Interviewer: The target is a DUF4440 domain-containing protein from Panagrolaimus.

Target sequence: MKYFVAKDAKGLTSLYHPDAVLIHQGKWCVYGTDEILKKNEEIVNMTWDFDLEEVSTEGTGDGKFVIHKSNFTGKSDPNKKGWFAQIYMKGDDGKFLIVHDIFNM

Starting nanobody, numbered sequentially along the chain: QVQLVESGGGLVQAGGSLRLSCAASGFTISNYYMYWYRQAPGKEREWVAAILVILNYREYADSVKGRFTISRDNAKNTVYLQMNSLKPEDTAVYYCYVNPDGDYWGQGTQVTVSA

Predicted starting complex, target first:
């Protein structure tokens, strides 16, 4: 949420692996941080007035992946809702970055 | 260079509380797991808690669940261990740990819980 409040598309994109995909389910998919940045510029400039509810966060047994799922709901309109699911991958330097991000709204 | 410095240990009566700090330098903790381990005299070092900092995803050993809370302050590049309802069996040297491409341990901070 902090990157949406600050409208910081570059900061948000820095969470992504260079080979990441960002998917708007049923609408579009983009590959790589250059294309993800373009989408994040659009996303952070929206008015974001949503509550987040974590559904689950689970690490894999090998310690290399963490799967994070959340719902979001409009604070003043509960019919404005969606979800996202993210896969974080541990790099060779121990840093976890998003490699797969799918959402619907 | 990666460095981890623990502080906040001390002597406390059973039932009391302490807050440990681990100040990290040489890297930014945001996208890493950060760990607390402890080692009592004559025993093997054991895992206590972990946090994947960016997600605030926290995990605990069964022996400390409900009593200990791991947290972070990204602006200070620091993780914390809030230890409540302390027991004599929590007496140990507490270590901060990270594995970015090799093991990095702090020097440890002593926690002693008296009956």
């Amino acid at each position: 949420m902090k990157y949406f409040v600050a409208k910081d598309a570059k900061g948000l994109t820095s969470l992504y692996h260079p080979d990441a995909v960002l998917i708007h389910q049923g609408k579009w998919c983009v590959y790589g941080t250059d294309e993800i940045l373009k989408k994040n510029e659009e996303i952070v400039n929206m008015t974001w007035d949503f509550d987040l509810e974590e559904v689950s966060t689970e690490g894999t047994g090998d310690g290399k992946f963490v799967i994070h799922k959340s719902n979001f709901t409009g604070k003043s309109d509960p019919n404005k809702k969606g979800w996202f699911a993210q896969i974080y991958m541990k790099g060779d330097d121990g840093k976890f970055l998003i490699v797969h991000d799918i959402f619907n709204m | 260079q990666v460095q981890l410095v623990e502080s906040g240990g001390g002597l406390v009566q059973a039932g009391g509380s302490l807050r440990l700090s681990c100040a990290a330098s040489g890297f930014t903790i945001s996208n890493y797991y950060m760990y607390w381990y402890r080692q009592a005299p004559g025993k093997e070092r054991e895992w206590v808690a972990a946090i994947l900092v960016i997600l605030n995803y926290r995990e605990y050993a069964d022996s400390v669940k409900g009593r200990f809370t791991i947290s972070r302050d990204n602006a200070k590049n620091t993780v914390y261990l809030q230890m409540n309802s302390l027991k004599p069996e929590d007496t140990a040297v507490y270590y901060c740990y990270v594995n970015p491409d090799g093991d990095y341990w702090g020097q440890g901070t002593q926690v002693t819980v008296s009956a």

Designer: All structures and binding effects here are computed estimates, and none has been tested at the bench.

Interviewer: What does D101N do in the nanobody's CDR3?

Designer: It outperforms the start in silico and becomes the parent sequence. The starting design has no reliable docked arrangement, whereas this candidate places Asn101 at the fringe of the target's Asp92 and Asp93. An aspartate would bring negative charge to an already acidic spot, so the neutral amide plausibly relieves repulsion.

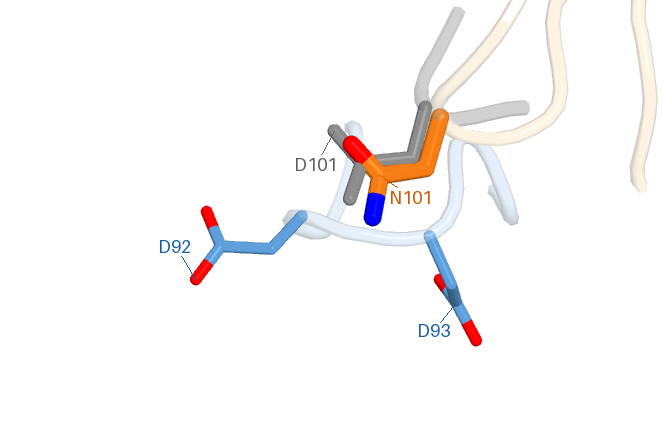
D101N beside target Asp92 and Asp93, with the old side chain in gray, the new one in orange and target residues in blue. In every panel, a dashed line is a polar contact in that particular model; the text follows the consensus of the predictions, so the two can differ.

Interviewer: How about I54L, in CDR2?

Designer: That underperforms by a wide margin in silico. The parent's Ile54 rests against Leu15 in a target helix, but with leucine the complex can't be modeled with confidence. These side chains are equal in size and similarly hydrophobic, which suggests that isoleucine's branch close to the backbone matters.

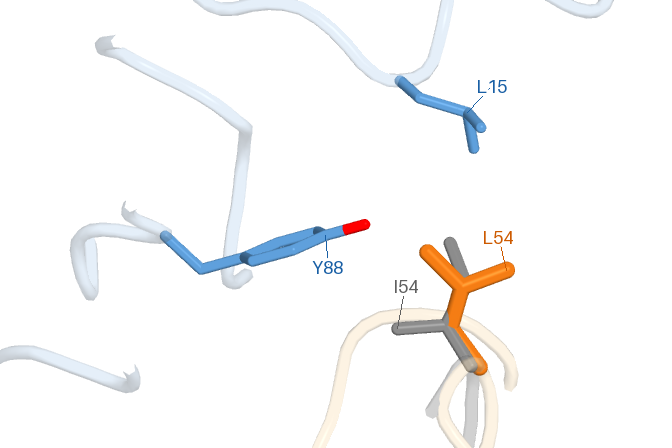
I54L with target Leu15 and Tyr88.

Interviewer: And Y57F, in the same loop?

Designer: In silico it's level with the parent sequence, which stays. The binder's Tyr57 lies against the target's Thr57 and Glu58, while phenylalanine keeps only the contact with Thr57. The ring seems to be enough in this background, with the hydroxyl adding little.

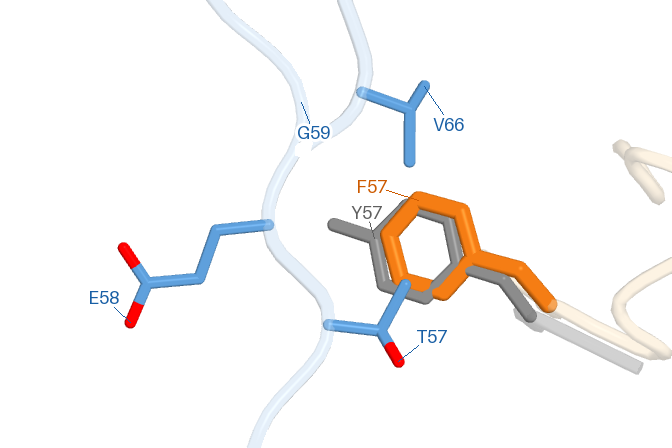
Y57F with target Thr57, Glu58, Gly59 and Val66.

Interviewer: What happens with Y32S/Y33L in CDR1?

Designer: The pair heavily underperforms in silico. In the parent, Tyr32 covers the target's Gly94 and Lys95, and Tyr33 meets its Phe96. With serine and leucine, no dependable binding mode emerges. Losing broad aromatic surfaces is a likely cause, though I can't divide the blame between the substitutions.

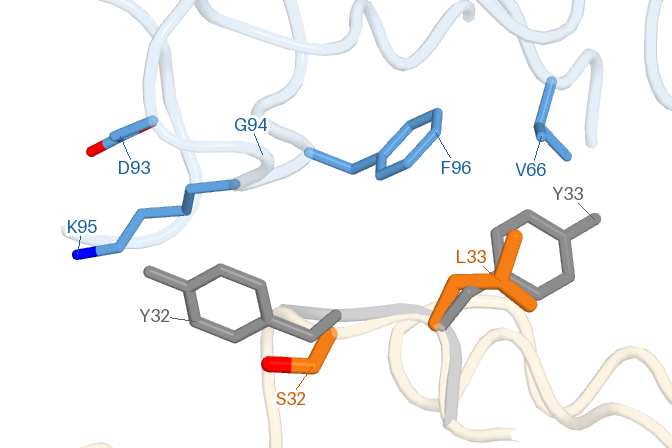
Y32S/Y33L overlaid on the parent's pose, with target Val66, Asp93, Gly94, Lys95 and Phe96.

Interviewer: Where does P100R, in CDR3, come out?

Designer: It strongly outperforms the parent in silico, so the new parent sequence carries P100R/D101N. Pro100 only grazes the target's Asp93 and Gly94, and Arg100 just brushes Asp93. The gain appears next door, where the binder's Asn101 now settles against Asp93 and forms a backbone-to-backbone hydrogen bond with it.

Removing proline's ring may let the loop adopt that geometry. A positive charge could also suit this acidic patch, although the model shows no salt bridge from the arginine.

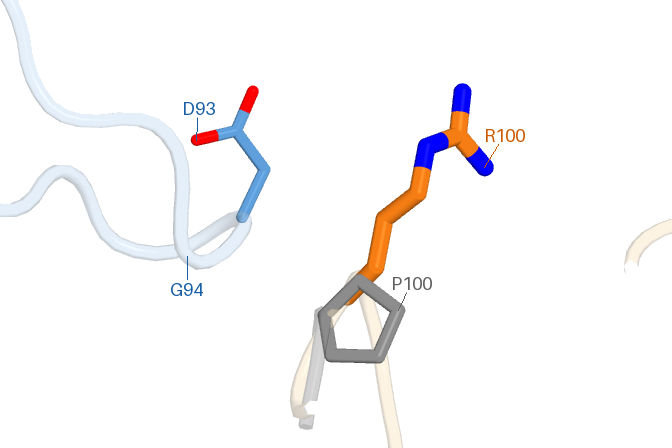
P100R with target Asp93 and Gly94.

Interviewer: What about L52N in CDR2?

Designer: This candidate underperforms severely in silico. The binder's Leu52 sits against the target's Val66 and Phe96, and asparagine leaves the docking unresolved. Its outline resembles leucine's, but a polar amide probably fits poorly against nonpolar side chains that offer it no hydrogen bonds.

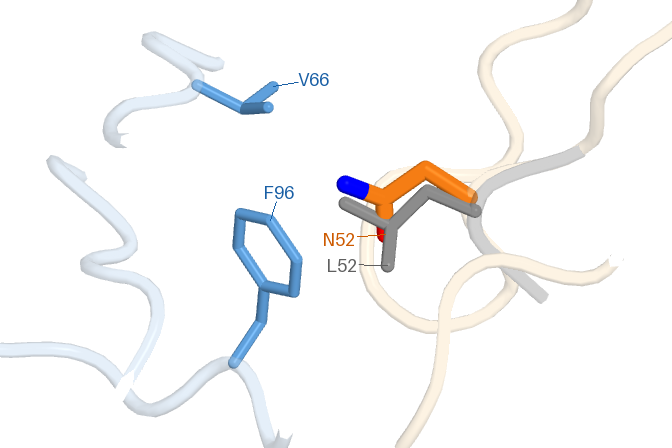
L52N superimposed on the parent's pose, with target Val66 and Phe96.

Interviewer: How does Y57N fare?

Designer: In silico, it underperforms sharply. In the current parent, Tyr57 contacts the target's Thr57 and Glu58 and also hydrogen-bonds to the backbone of Gly59. The asparagine candidate has no trustworthy placement. Since phenylalanine is tolerated in the earlier parent, I infer that a short polar group can't stand in for the ring.

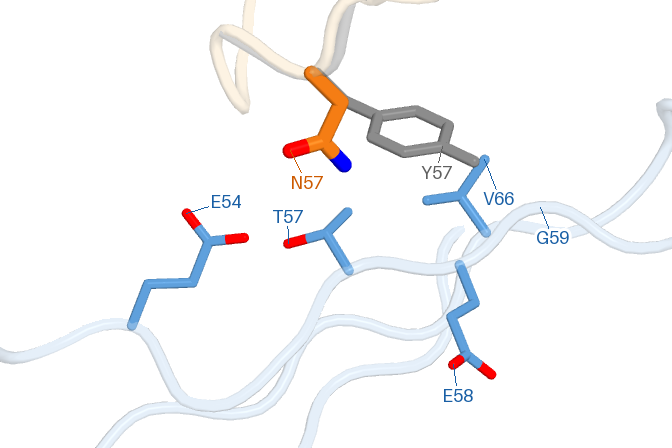
Y57N overlaid on the parent's pose, with target Glu54, Thr57, Glu58, Gly59 and Val66.

Interviewer: And if the substitution is L52V?

Designer: The candidate greatly underperforms in silico. Where Leu52 reaches the target's Val66 and Phe96, valine gives no convincing complex. So being hydrophobic isn't sufficient. Valine is shorter and branches nearer the backbone, and it may fail to fill the same space.

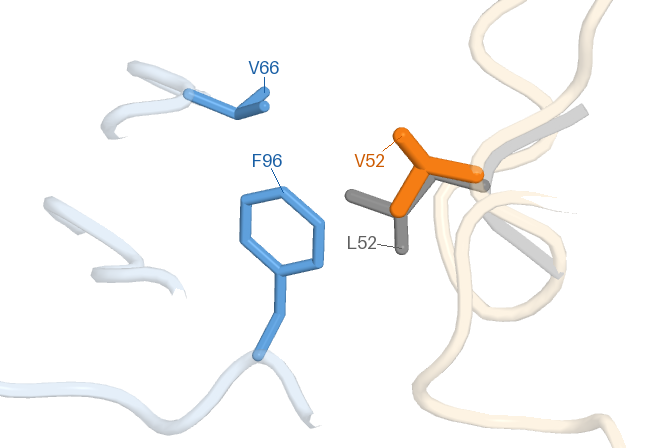
L52V with target Val66 and Phe96.

Interviewer: What does Y57W give?

Designer: It underperforms the parent substantially in silico. Tryptophan keeps the contacts with the target's Thr57 and Glu58 and also lies against Gly59 and Val66, but the hydrogen bond to Gly59's backbone is gone. That loss is an incomplete explanation, because phenylalanine can't make the bond either. The larger ring system may sit awkwardly despite touching more of the target.

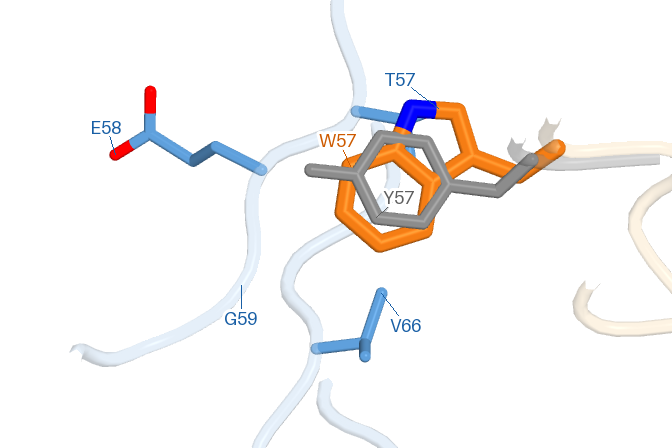
Y57W with target Thr57, Glu58, Gly59 and Val66.

Interviewer: How does I54M compare?

Designer: It underperforms in silico, clearly though not drastically. Methionine gives up isoleucine's contact with the target's Leu15 and leans on Tyr88 and Phe96 instead. The flexible chain finds other partners, but they apparently don't compensate. Together with the leucine result, this points to a preference for isoleucine's particular shape.

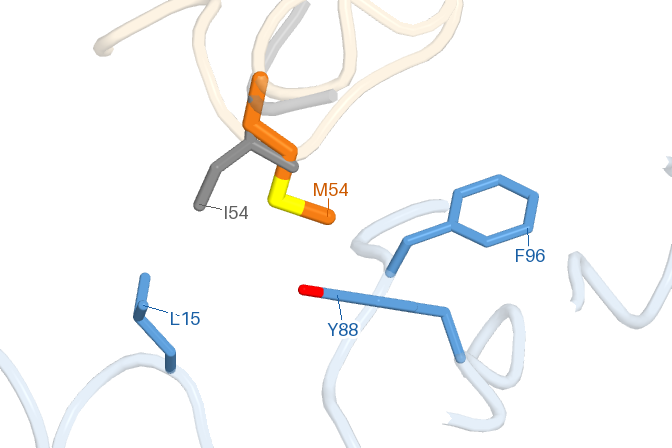
I54M with target Leu15, Tyr88 and Phe96.

Interviewer: What about the neighboring position, with L55W?

Designer: There the candidate underperforms by a large margin in silico. The binder's Leu55 nestles against the target's His68 and Tyr88. Tryptophan retains both, reaches Phe84 and adds a hydrogen bond to Tyr88. Those contacts look favorable and don't explain the result. Accommodating so much bulk may carry a cost.

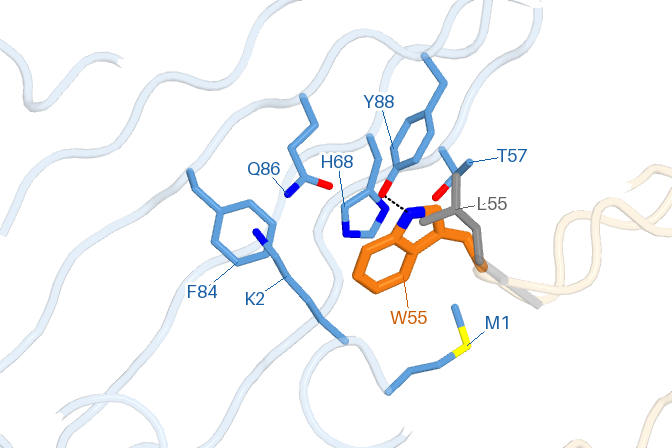
L55W with target Met1, Lys2, Thr57, His68, Phe84, Gln86 and Tyr88.

Interviewer: And L52I?

Designer: In silico it greatly underperforms the parent. The nanobody docks differently, with Ile52 against the target's Tyr88 and Phe96, whereas Leu52 meets Val66 and Phe96. Isoleucine matches leucine's size but branches early, like valine. All the replacements here are consistent with a need for both leucine's shape and its nonpolar character.

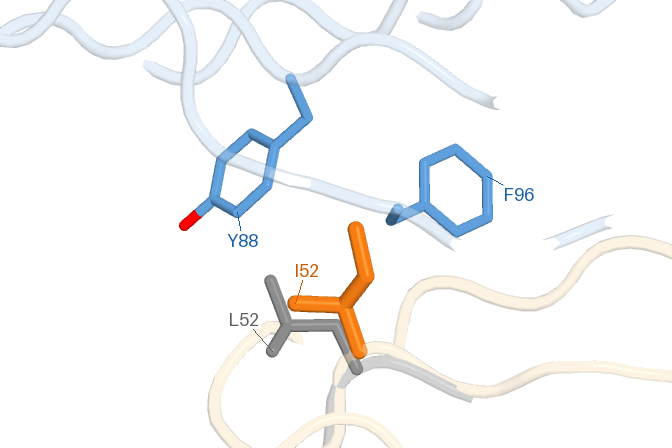
L52I with target Tyr88 and Phe96, the parent binder superimposed on the candidate's pose.

Interviewer: What is the result for L55Y?

Designer: It heavily underperforms in silico. Leucine's fit against the target's His68 and Tyr88 gives way to a complex with no reliable orientation. Considering tryptophan too, I suspect this site suits a compact aliphatic side chain better than a large, rigid ring.

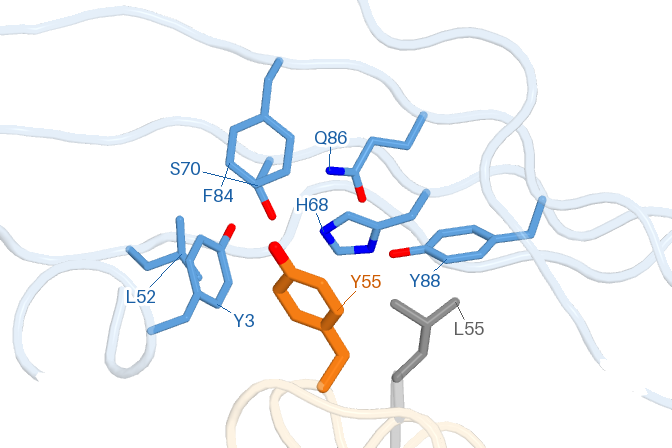
L55Y with target Tyr3, Leu52, His68, Ser70, Phe84, Gln86 and Tyr88.

Interviewer: How does Y32W/N101Y do, spanning CDR1 and CDR3?

Designer: That combination underperforms severely in silico. The parent has Tyr32 against the target's Gly94 and Lys95, and Asn101 against Asp93 with its backbone hydrogen bond. The candidate can't be placed with any certainty. Both substitutions add bulk along the same stretch of target, so crowding is plausible, but either or both could be responsible.

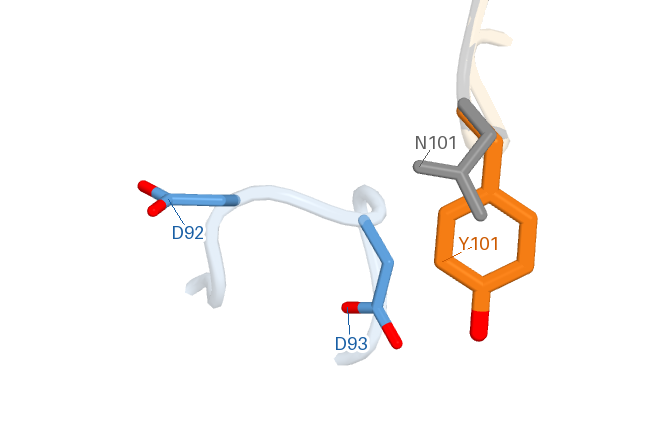
N101Y overlaid on the parent's pose, with target Asp92 and Asp93.

Interviewer: What comes of Y57G?

Designer: It underperforms markedly in silico, trailing far behind the parent. Glycine only skims the target's Thr57, losing the Glu58 contact and the hydrogen bond to Gly59. The binder's Leu55 now touches Thr57, apparently without making up for the missing ring. Across the variants, a six-membered aromatic ring looks like the best fit at position 57.

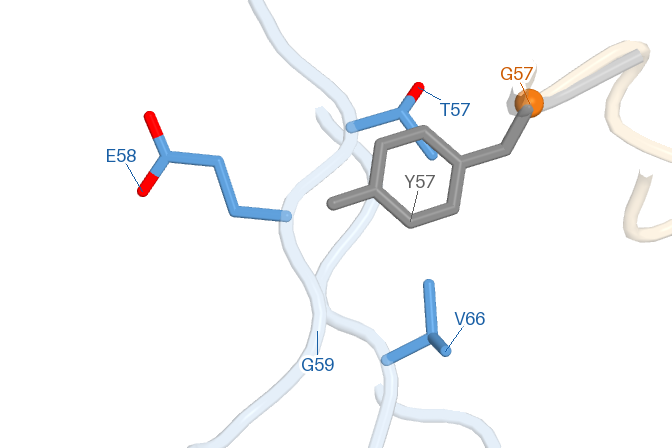
Y57G with target Thr57, Glu58, Gly59 and Val66.

Interviewer: And N101G?

Designer: The in silico result is essentially unchanged, and the parent sequence keeps Asn101. Glycine loses the packing against the target's Asp93 but preserves the hydrogen bond, which needs only backbone atoms. The asparagine side chain therefore seems dispensable. That fits the idea that D101N helps mainly by removing a negative charge.

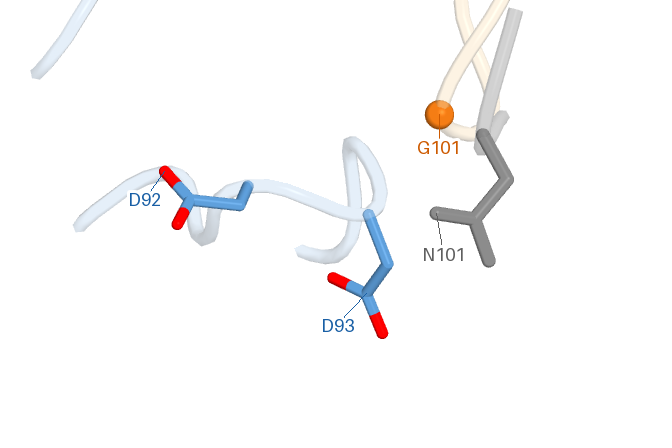
N101G with target Asp92 and Asp93.

Interviewer: What does T28D/I29F do in CDR1?

Designer: This pair outperforms the parent in silico and is carried forward alongside P100R/D101N. Neither position makes persistent contact with the target, before or after. The gain shows up in CDR2, where the binder's Tyr57 now also presses against the target's Gly59. A change in how the loops are supported could be responsible, but the contacts don't establish that, and neither substitution can be credited alone.

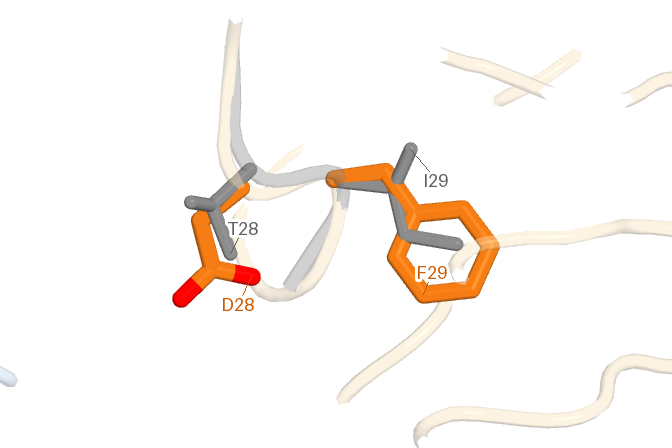
T28D/I29F, with no target residue near enough to be drawn.

Interviewer: How does L55Y behave on this parent sequence?

Designer: It again underperforms by a wide margin in silico. Leu55 now contacts the target's Val66 as well as His68 and Tyr88, and tyrosine once more leaves the binding mode uncertain. The CDR1 changes don't rescue it, which suggests the difficulty lies in the local fit.

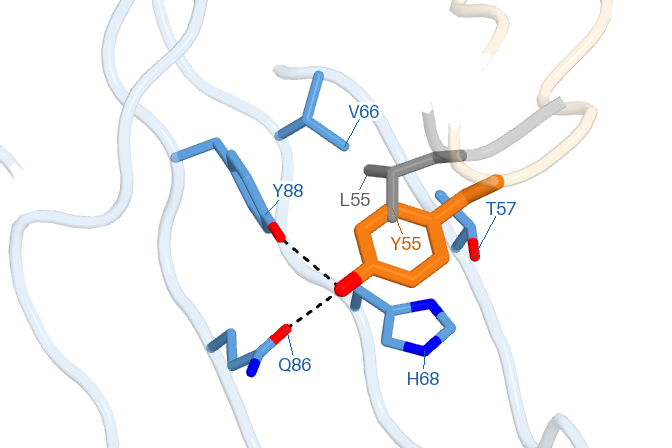
L55Y with target Thr57, Val66, His68, Gln86 and Tyr88.

Interviewer: Which design comes out best overall?

Designer: The one carrying T28D/I29F/P100R/D101N. It far outperforms the start in silico and has a confidently predicted interface.

Its sequence is: QVQLVESGGGLVQAGGSLRLSCAASGFDFSNYYMYWYRQAPGKEREWVAAILVILNYREYADSVKGRFTISRDNAKNTVYLQMNSLKPEDTAVYYCYVNRNGDYWGQGTQVTVSA

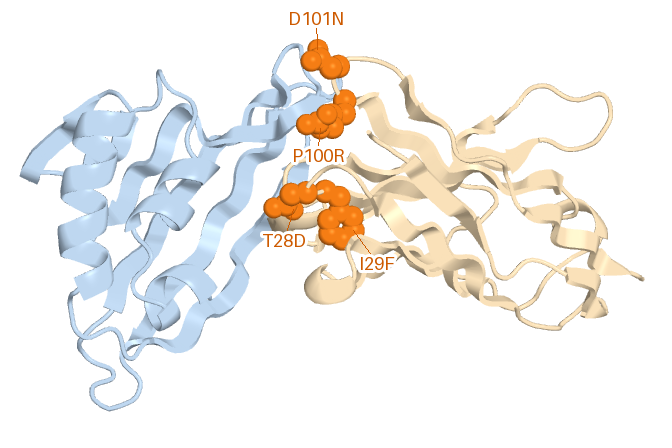
The whole final complex, with the target in pale blue, the binder in pale orange and side chains that differ from the start as orange spheres.

Interviewer: What does this target want from a binder?

Designer: The predictions favor closely fitted hydrophobic side chains in CDR2. That means Leu52 against the target's Val66 and Phe96, Ile54 against Leu15, and Leu55 against Val66, His68 and Tyr88. The binder's Tyr57 covers the target strand from Thr57 to Gly59 and hydrogen-bonds to Gly59's backbone, although phenylalanine does about as well in an earlier parent.

In CDR1, the modeled interface has Asn31 lying against the target's Lys95 and hydrogen-bonding to the backbone of Phe96, with Tyr32 on Gly94 and Lys95, and Tyr33 on Phe96. Asn31 is never varied, and the tyrosines change only in combinations, so their individual importance is uncertain. Away from the contact surface, Asp28 and Phe29 are favored as a pair.

In CDR3, the predictions prefer arginine to proline at 100, and a small neutral residue at 101 whose backbone can bond to the target's Asp93. They argue against aspartate at 101, large aromatics at 55, and either tryptophan or a small residue at 57. They also warn against seemingly conservative swaps at 52 and 54, where shape appears to count as much as hydrophobicity.